# Ranking antibody Fv variants against a bacterial plasmid stabilization protein

The target is a bacterial plasmid stabilization protein, with this sequence: MQLEILESARDDLSTGFEFYARKEPWLGPYFLETVFSAIESLKLHAGAHRKVYGYHRALTDRFPYAIYYSYEPPRVRIRAVVDCRRDPSWISAHLRG

The starting Fv, with VH and VL each numbered sequentially, is: VH: QVQLQESGPGLVKPSETLSLTCTVSGFSTDVQHSHWVRQAPGKGLEWLGVISRRGRTQYNTPFTSRLTISVDTSKNQFSLKLSSVTAADTAVYYCARMDGSLEFHWGQGTLVTVSS VL: EIVLTQSPDFQSVTPKEKVTITCRASQSVGKYLHWYQQKPDQSPKLLIKHASTLLSGIPSRFSGSGSGTDFTLTINSLEAEDAATYYCQQIYAYPYTFGQGTKLEIK

All structures and outcomes here are computational predictions, and none has been checked by experiment.

## 1. VL Y92→I

In CDR-L3, VL Y92 rests against target W26. Were the binder to take on Y92→I, the predicted result would be a large loss of binding. The variant cannot be placed reliably on the target. Probably a small branched side chain is a poor substitute for an aromatic ring beside tryptophan. The starting design remains the parent, the best so far and the basis for the next mutation.

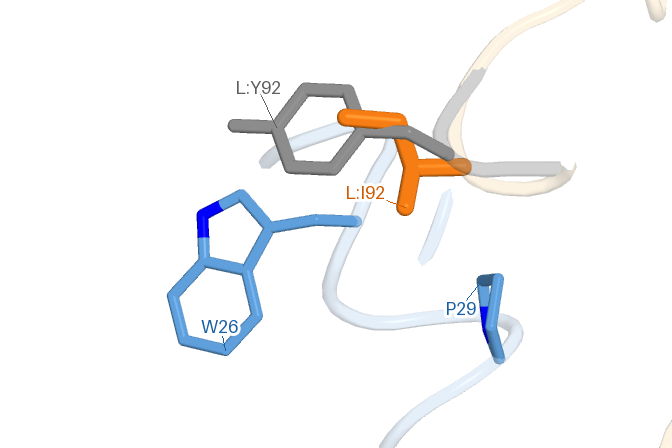
VL Y92→I, overlaid on the parent's pose near target W26 and P29, with the old side chain gray, the new one orange and target residues blue. In every panel, a dashed line is a polar contact in that particular model; the text counts only contacts that most of the models share.

## 2. VH R56→L

VH R56, in CDR-H2, lies against target E18 and forms a salt bridge with it, though it also sits near the positive charge of target R22. Grafting R56→L onto the parent is predicted to loosen its grip severely, so arginine stays. No dependable binding mode emerges. The attraction to E18, which leucine cannot supply, likely outweighs any repulsion from R22.

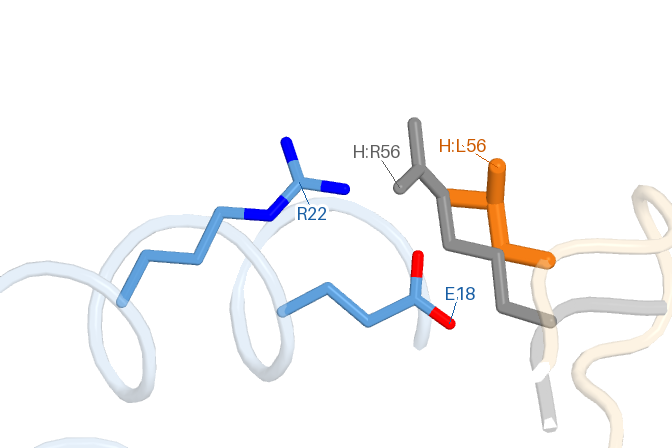
VH R56→L with target E18 and R22.

## 3. VH T29→L

VH T29, in CDR-H1, touches target I5. The modeled complex suggests that T29→L tightens binding greatly, and this design becomes the parent. Leucine keeps the I5 contact and reaches target L3 and F36, while VH Q32 now meets target R10. A longer, nonpolar side chain seems to suit this hydrophobic patch between strand and helix better than threonine does.

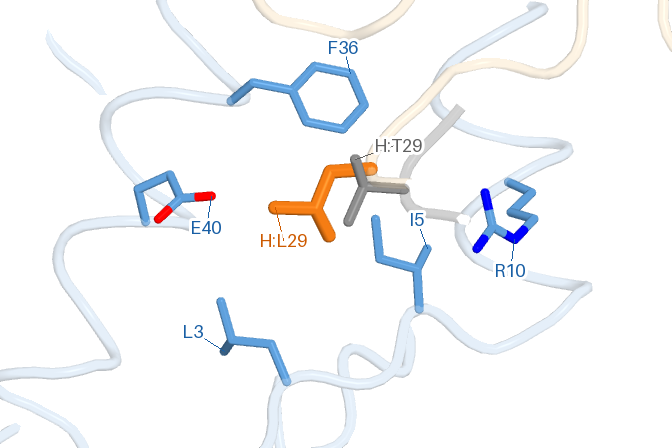
VH T29→L with target L3, I5, R10, F36 and E40.

## 4. VL Y94→S

VL Y94, in CDR-L3, only grazes target F17. With Y94→S, the expected result would be a steep loss of binding, so the mutation is dropped. The variant's placement is too uncertain to read contacts from. The ring may do more than its light contact suggests, perhaps by supporting neighboring loops.

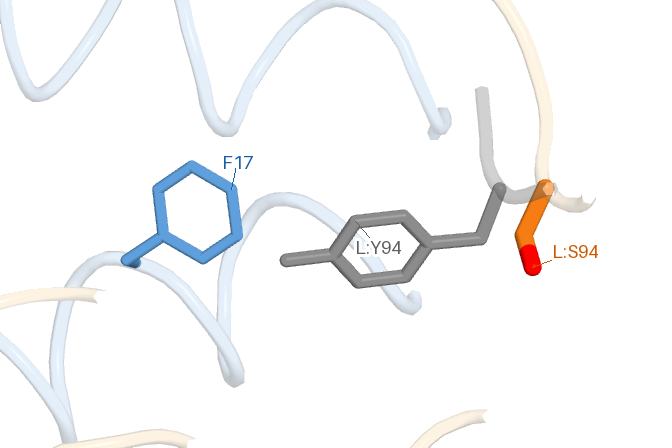
VL Y94→S, overlaid on the parent's pose beside target F17.

## 5. VL Y94→V

Here valine replaces the same tyrosine at the edge of target F17. Putting Y94→V on the parent loosens its predicted grip, and tyrosine is kept. Valine makes no consistent contact with the target. Since both a polar and a nonpolar smaller residue fall short, this position probably needs the ring's size or shape.

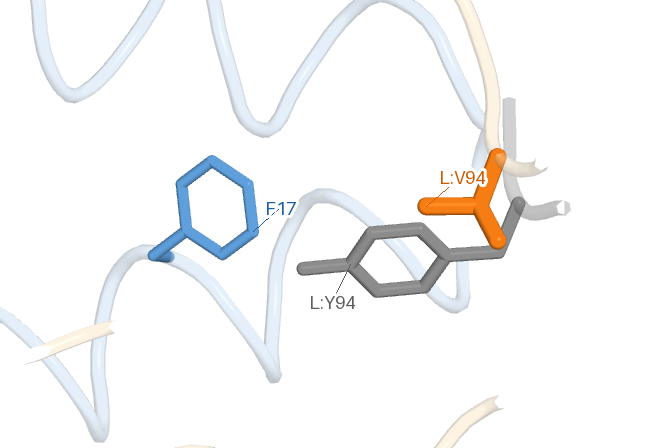
VL Y94→V beside target F17.

## 6. VL Y32→F

VL Y32, in CDR-L1, sits against target P29. Modeling indicates that Y32→F weakens binding sharply, and the parent stands. Phenylalanine keeps P29 and even adds target Y30, so packing does not explain the loss. The missing hydroxyl might: it hydrogen-bonds to target E33 in the starting design, although that bond is not evident in the current parent.

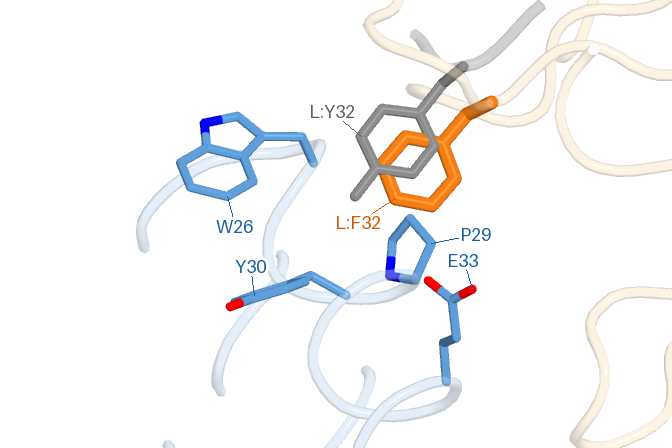
VL Y32→F with target W26, P29, Y30 and E33.

## 7. VH L102→M

VH L102, in CDR-H3, contacts target P29, L32 and E33. If the binder took on L102→M, its predicted binding would fall, so leucine remains. Methionine holds on to P29 alone. Its flexible, unbranched chain probably fits this stretch of helix less snugly.

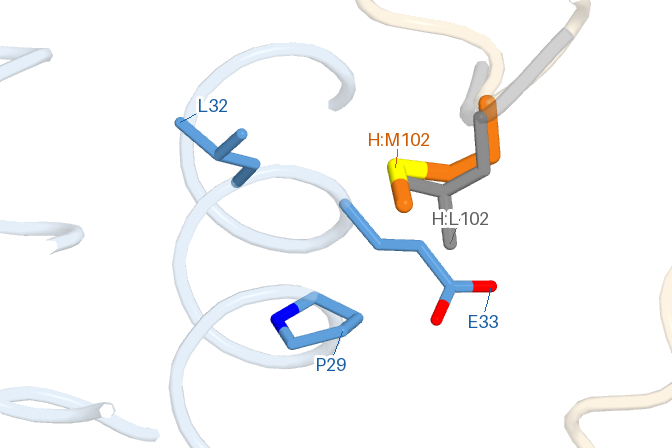
VH L102→M with target P29, L32 and E33.

## 8. VH G100→I

Lacking a side chain, VH G100 in CDR-H3 just brushes target L32, E33 and F36. Adding G100→I to the parent improves its computed grip, and the mutation is carried forward. Isoleucine nestles against target L13, L32, V35 and F36, likely filling hydrophobic space that glycine leaves empty.

The surroundings shift too. VH M98 picks up target F17, VH S101 meets target F36, and VL H50 meets target E33. Meanwhile VH L29 loses target I5, VH V31 loses target L13, and VH D30 gives up a salt bridge to target R10.

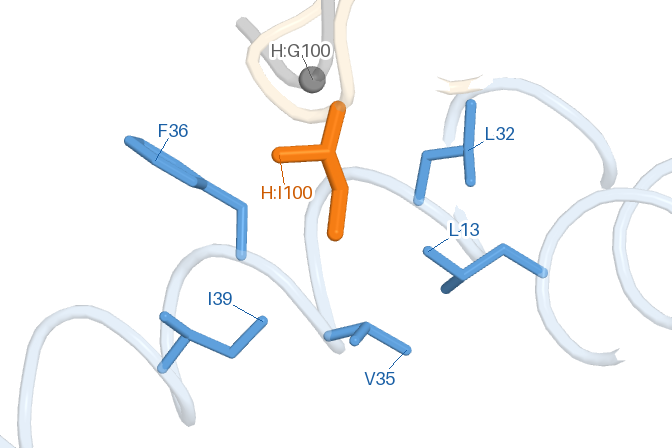
VH G100→I with target L13, L32, V35, F36 and I39.

## 9. VL I91→W

VL I91, in CDR-L3, makes only glancing contact with target P29. The model suggests that I91→W loosens binding drastically, so it is set aside. No trustworthy arrangement of the complex results. Tryptophan may be too bulky here, crowding the loops around it.

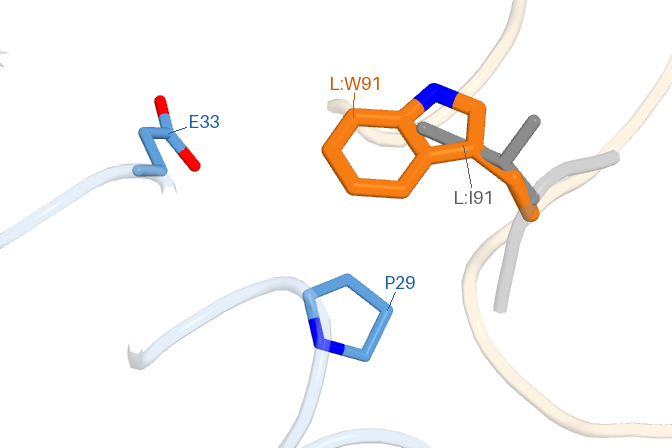
VL I91→W with target P29 and E33.

## 10. VH H33→F

VH H33, in CDR-H1, hydrogen-bonds to target S14 and lies against both that serine and target F17. Were the binder to adopt H33→F, predicted binding would improve, which makes this design the new parent. Phenylalanine gives up the hydrogen bond, keeps F17 and reaches target L32. Covering these nonpolar residues appears to be worth more than the polar contact.

Elsewhere, VH R53, R54 and I100 gain packing against target E7, S14 and I5, respectively. VH M98 loses target F17, and VH I100 loses target L32.

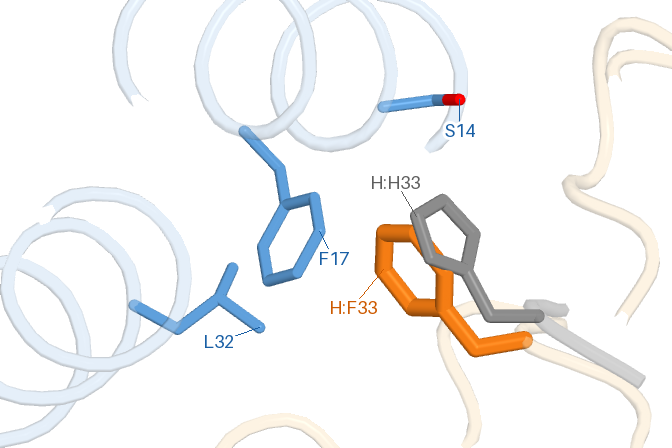
VH H33→F with target S14, F17 and L32.

## 11. VH R54→S

VH R54, in CDR-H2, leans on target S14. Grafting R54→S onto the parent leaves its predicted grip about the same, and the parent is retained. Serine hydrogen-bonds to target E18 instead, so one modest interaction plausibly offsets the loss of another.

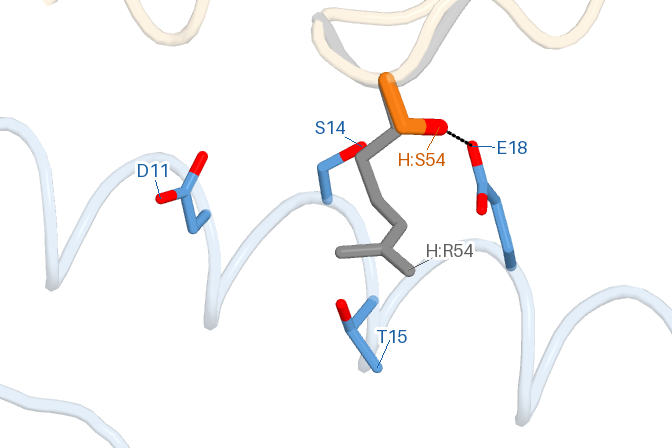
VH R54→S with target D11, S14, T15 and E18.

## 12. VH I100→L

In the current parent, VH I100 touches target I5, L13 and F36. The modeled complex suggests that I100→L makes binding much weaker, so isoleucine stays. Leucine keeps L13 and F36 and trades I5 for target L32 and V35, which hardly accounts for so large a drop. Hydrophobic bulk is apparently not enough. Isoleucine's branch next to the backbone may set the fit or the shape of CDR-H3 in a way that neither glycine nor leucine can.

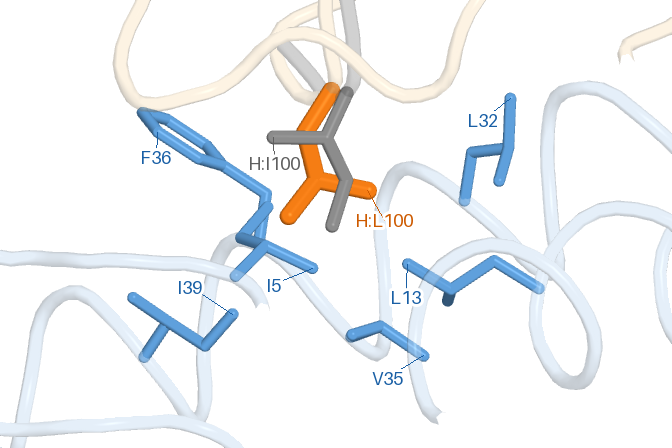
VH I100→L with target I5, L13, L32, V35, F36 and I39.

## 13. VH S101→I

Next along CDR-H3, VH S101 rests on target F36. With S101→I, the binder would be expected to lose affinity, so the mutation is not kept. Isoleucine still touches F36 and VH M98 regains target F17, but VH I100 loses target I5. The added bulk may nudge that neighboring isoleucine out of position.

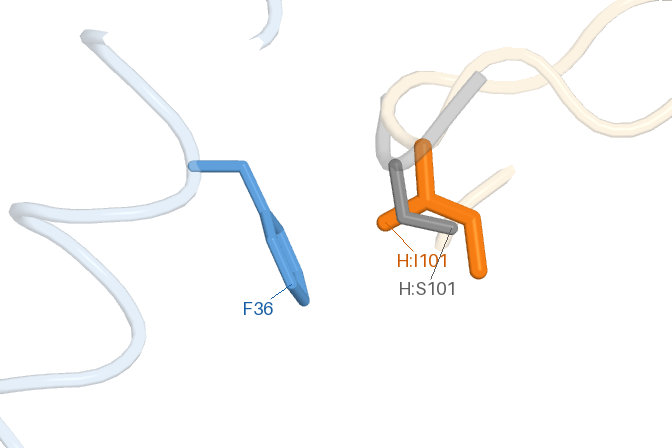
VH S101→I beside target F36.

## 14. VH S101→F

This design swaps the same serine, against target F36, for an aromatic residue. Placing S101→F on the parent greatly loosens its modeled grip, and serine stays. The F36 contact persists and VH M98 again reaches target F17. However, VH L29 comes off F36, VH D30 loses its backbone hydrogen bond to target R10, and VH R53 no longer packs against target E7. Both substitutions at VH 101 point to limited room, with the larger one disturbing more distant loops.

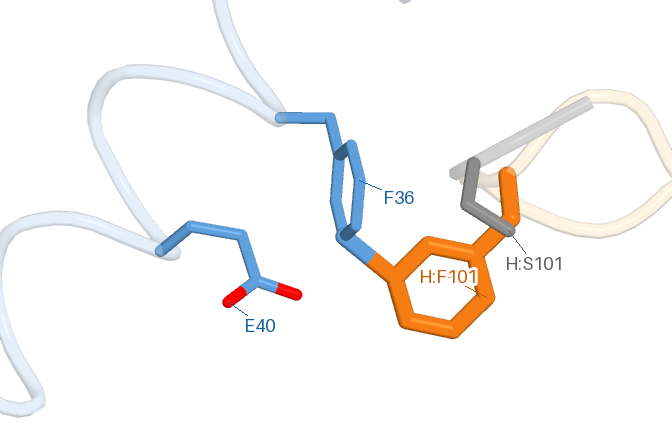
VH S101→F with target F36 and E40.

## 15. VH S28→W

VH S28, in CDR-H1, is only just in contact with target L3 and I5. Modeling suggests that S28→W weakens binding severely, leaving the parent in place. Tryptophan finds no lasting contact with the target, and VH I100 loses target I5. The large ring may unsettle the fit nearby, though the contacts do not fully explain the size of the loss.

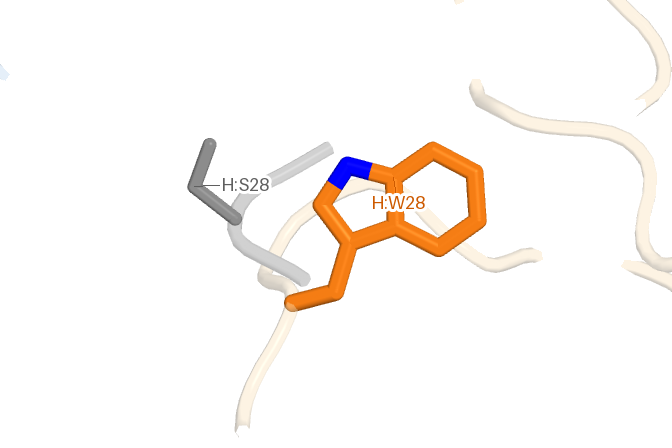
VH S28→W, with the parent overlaid on the variant's pose and no target residue close enough to draw.

## The best design and what this target wants

Design 10 ranks highest, carrying VH T29→L, G100→I and H33→F, and it is predicted to bind far better than the starting Fv. Its sequence is: VH: QVQLQESGPGLVKPSETLSLTCTVSGFSLDVQFSHWVRQAPGKGLEWLGVISRRGRTQYNTPFTSRLTISVDTSKNQFSLKLSSVTAADTAVYYCARMDISLEFHWGQGTLVTVSS VL: EIVLTQSPDFQSVTPKEKVTITCRASQSVGKYLHWYQQKPDQSPKLLIKHASTLLSGIPSRFSGSGSGTDFTLTINSLEAEDAATYYCQQIYAYPYTFGQGTKLEIK

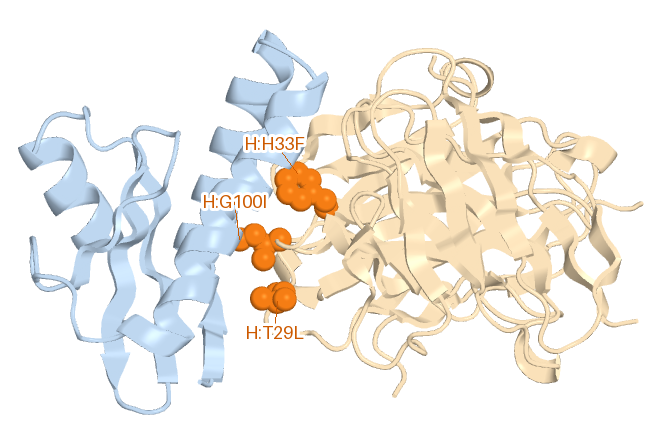
The whole final complex, with the target pale blue, the binder pale orange and the side chains that differ from the start as orange spheres.

The predictions favor well-fitted nonpolar side chains over the target's hydrophobic face. That means leucine at VH 29 against target F36, phenylalanine at VH 33 against target F17 and L32, isoleucine at VH 100 against target I5, L13 and F36, and leucine at VH 102 against target P29 and L32. Shape seems to matter, since even the conservative VH I100→L and L102→M lower predicted binding.

They also favor tyrosine at VL 92 beside target W26, at VL 94 beside target F17, and at VL 32, which hydrogen-bonds to target E33 in the final model. Positive charges face the target's acidic residues, and arginine at VH 56, by target E18, is strongly preferred to leucine. The modeled salt bridges from VH R53 to target E7 and D11, and from VL K31 to target E33, fit that pattern, though no mutation tests them.

VH 54 accepts arginine or serine about equally. Otherwise, the predictions argue against shrinking the CDR-L3 tyrosines, removing the VL Y32 hydroxyl, enlarging VH S101, or putting tryptophan at VH 28 or VL 91, where a light contact need not mean there is useful space to fill.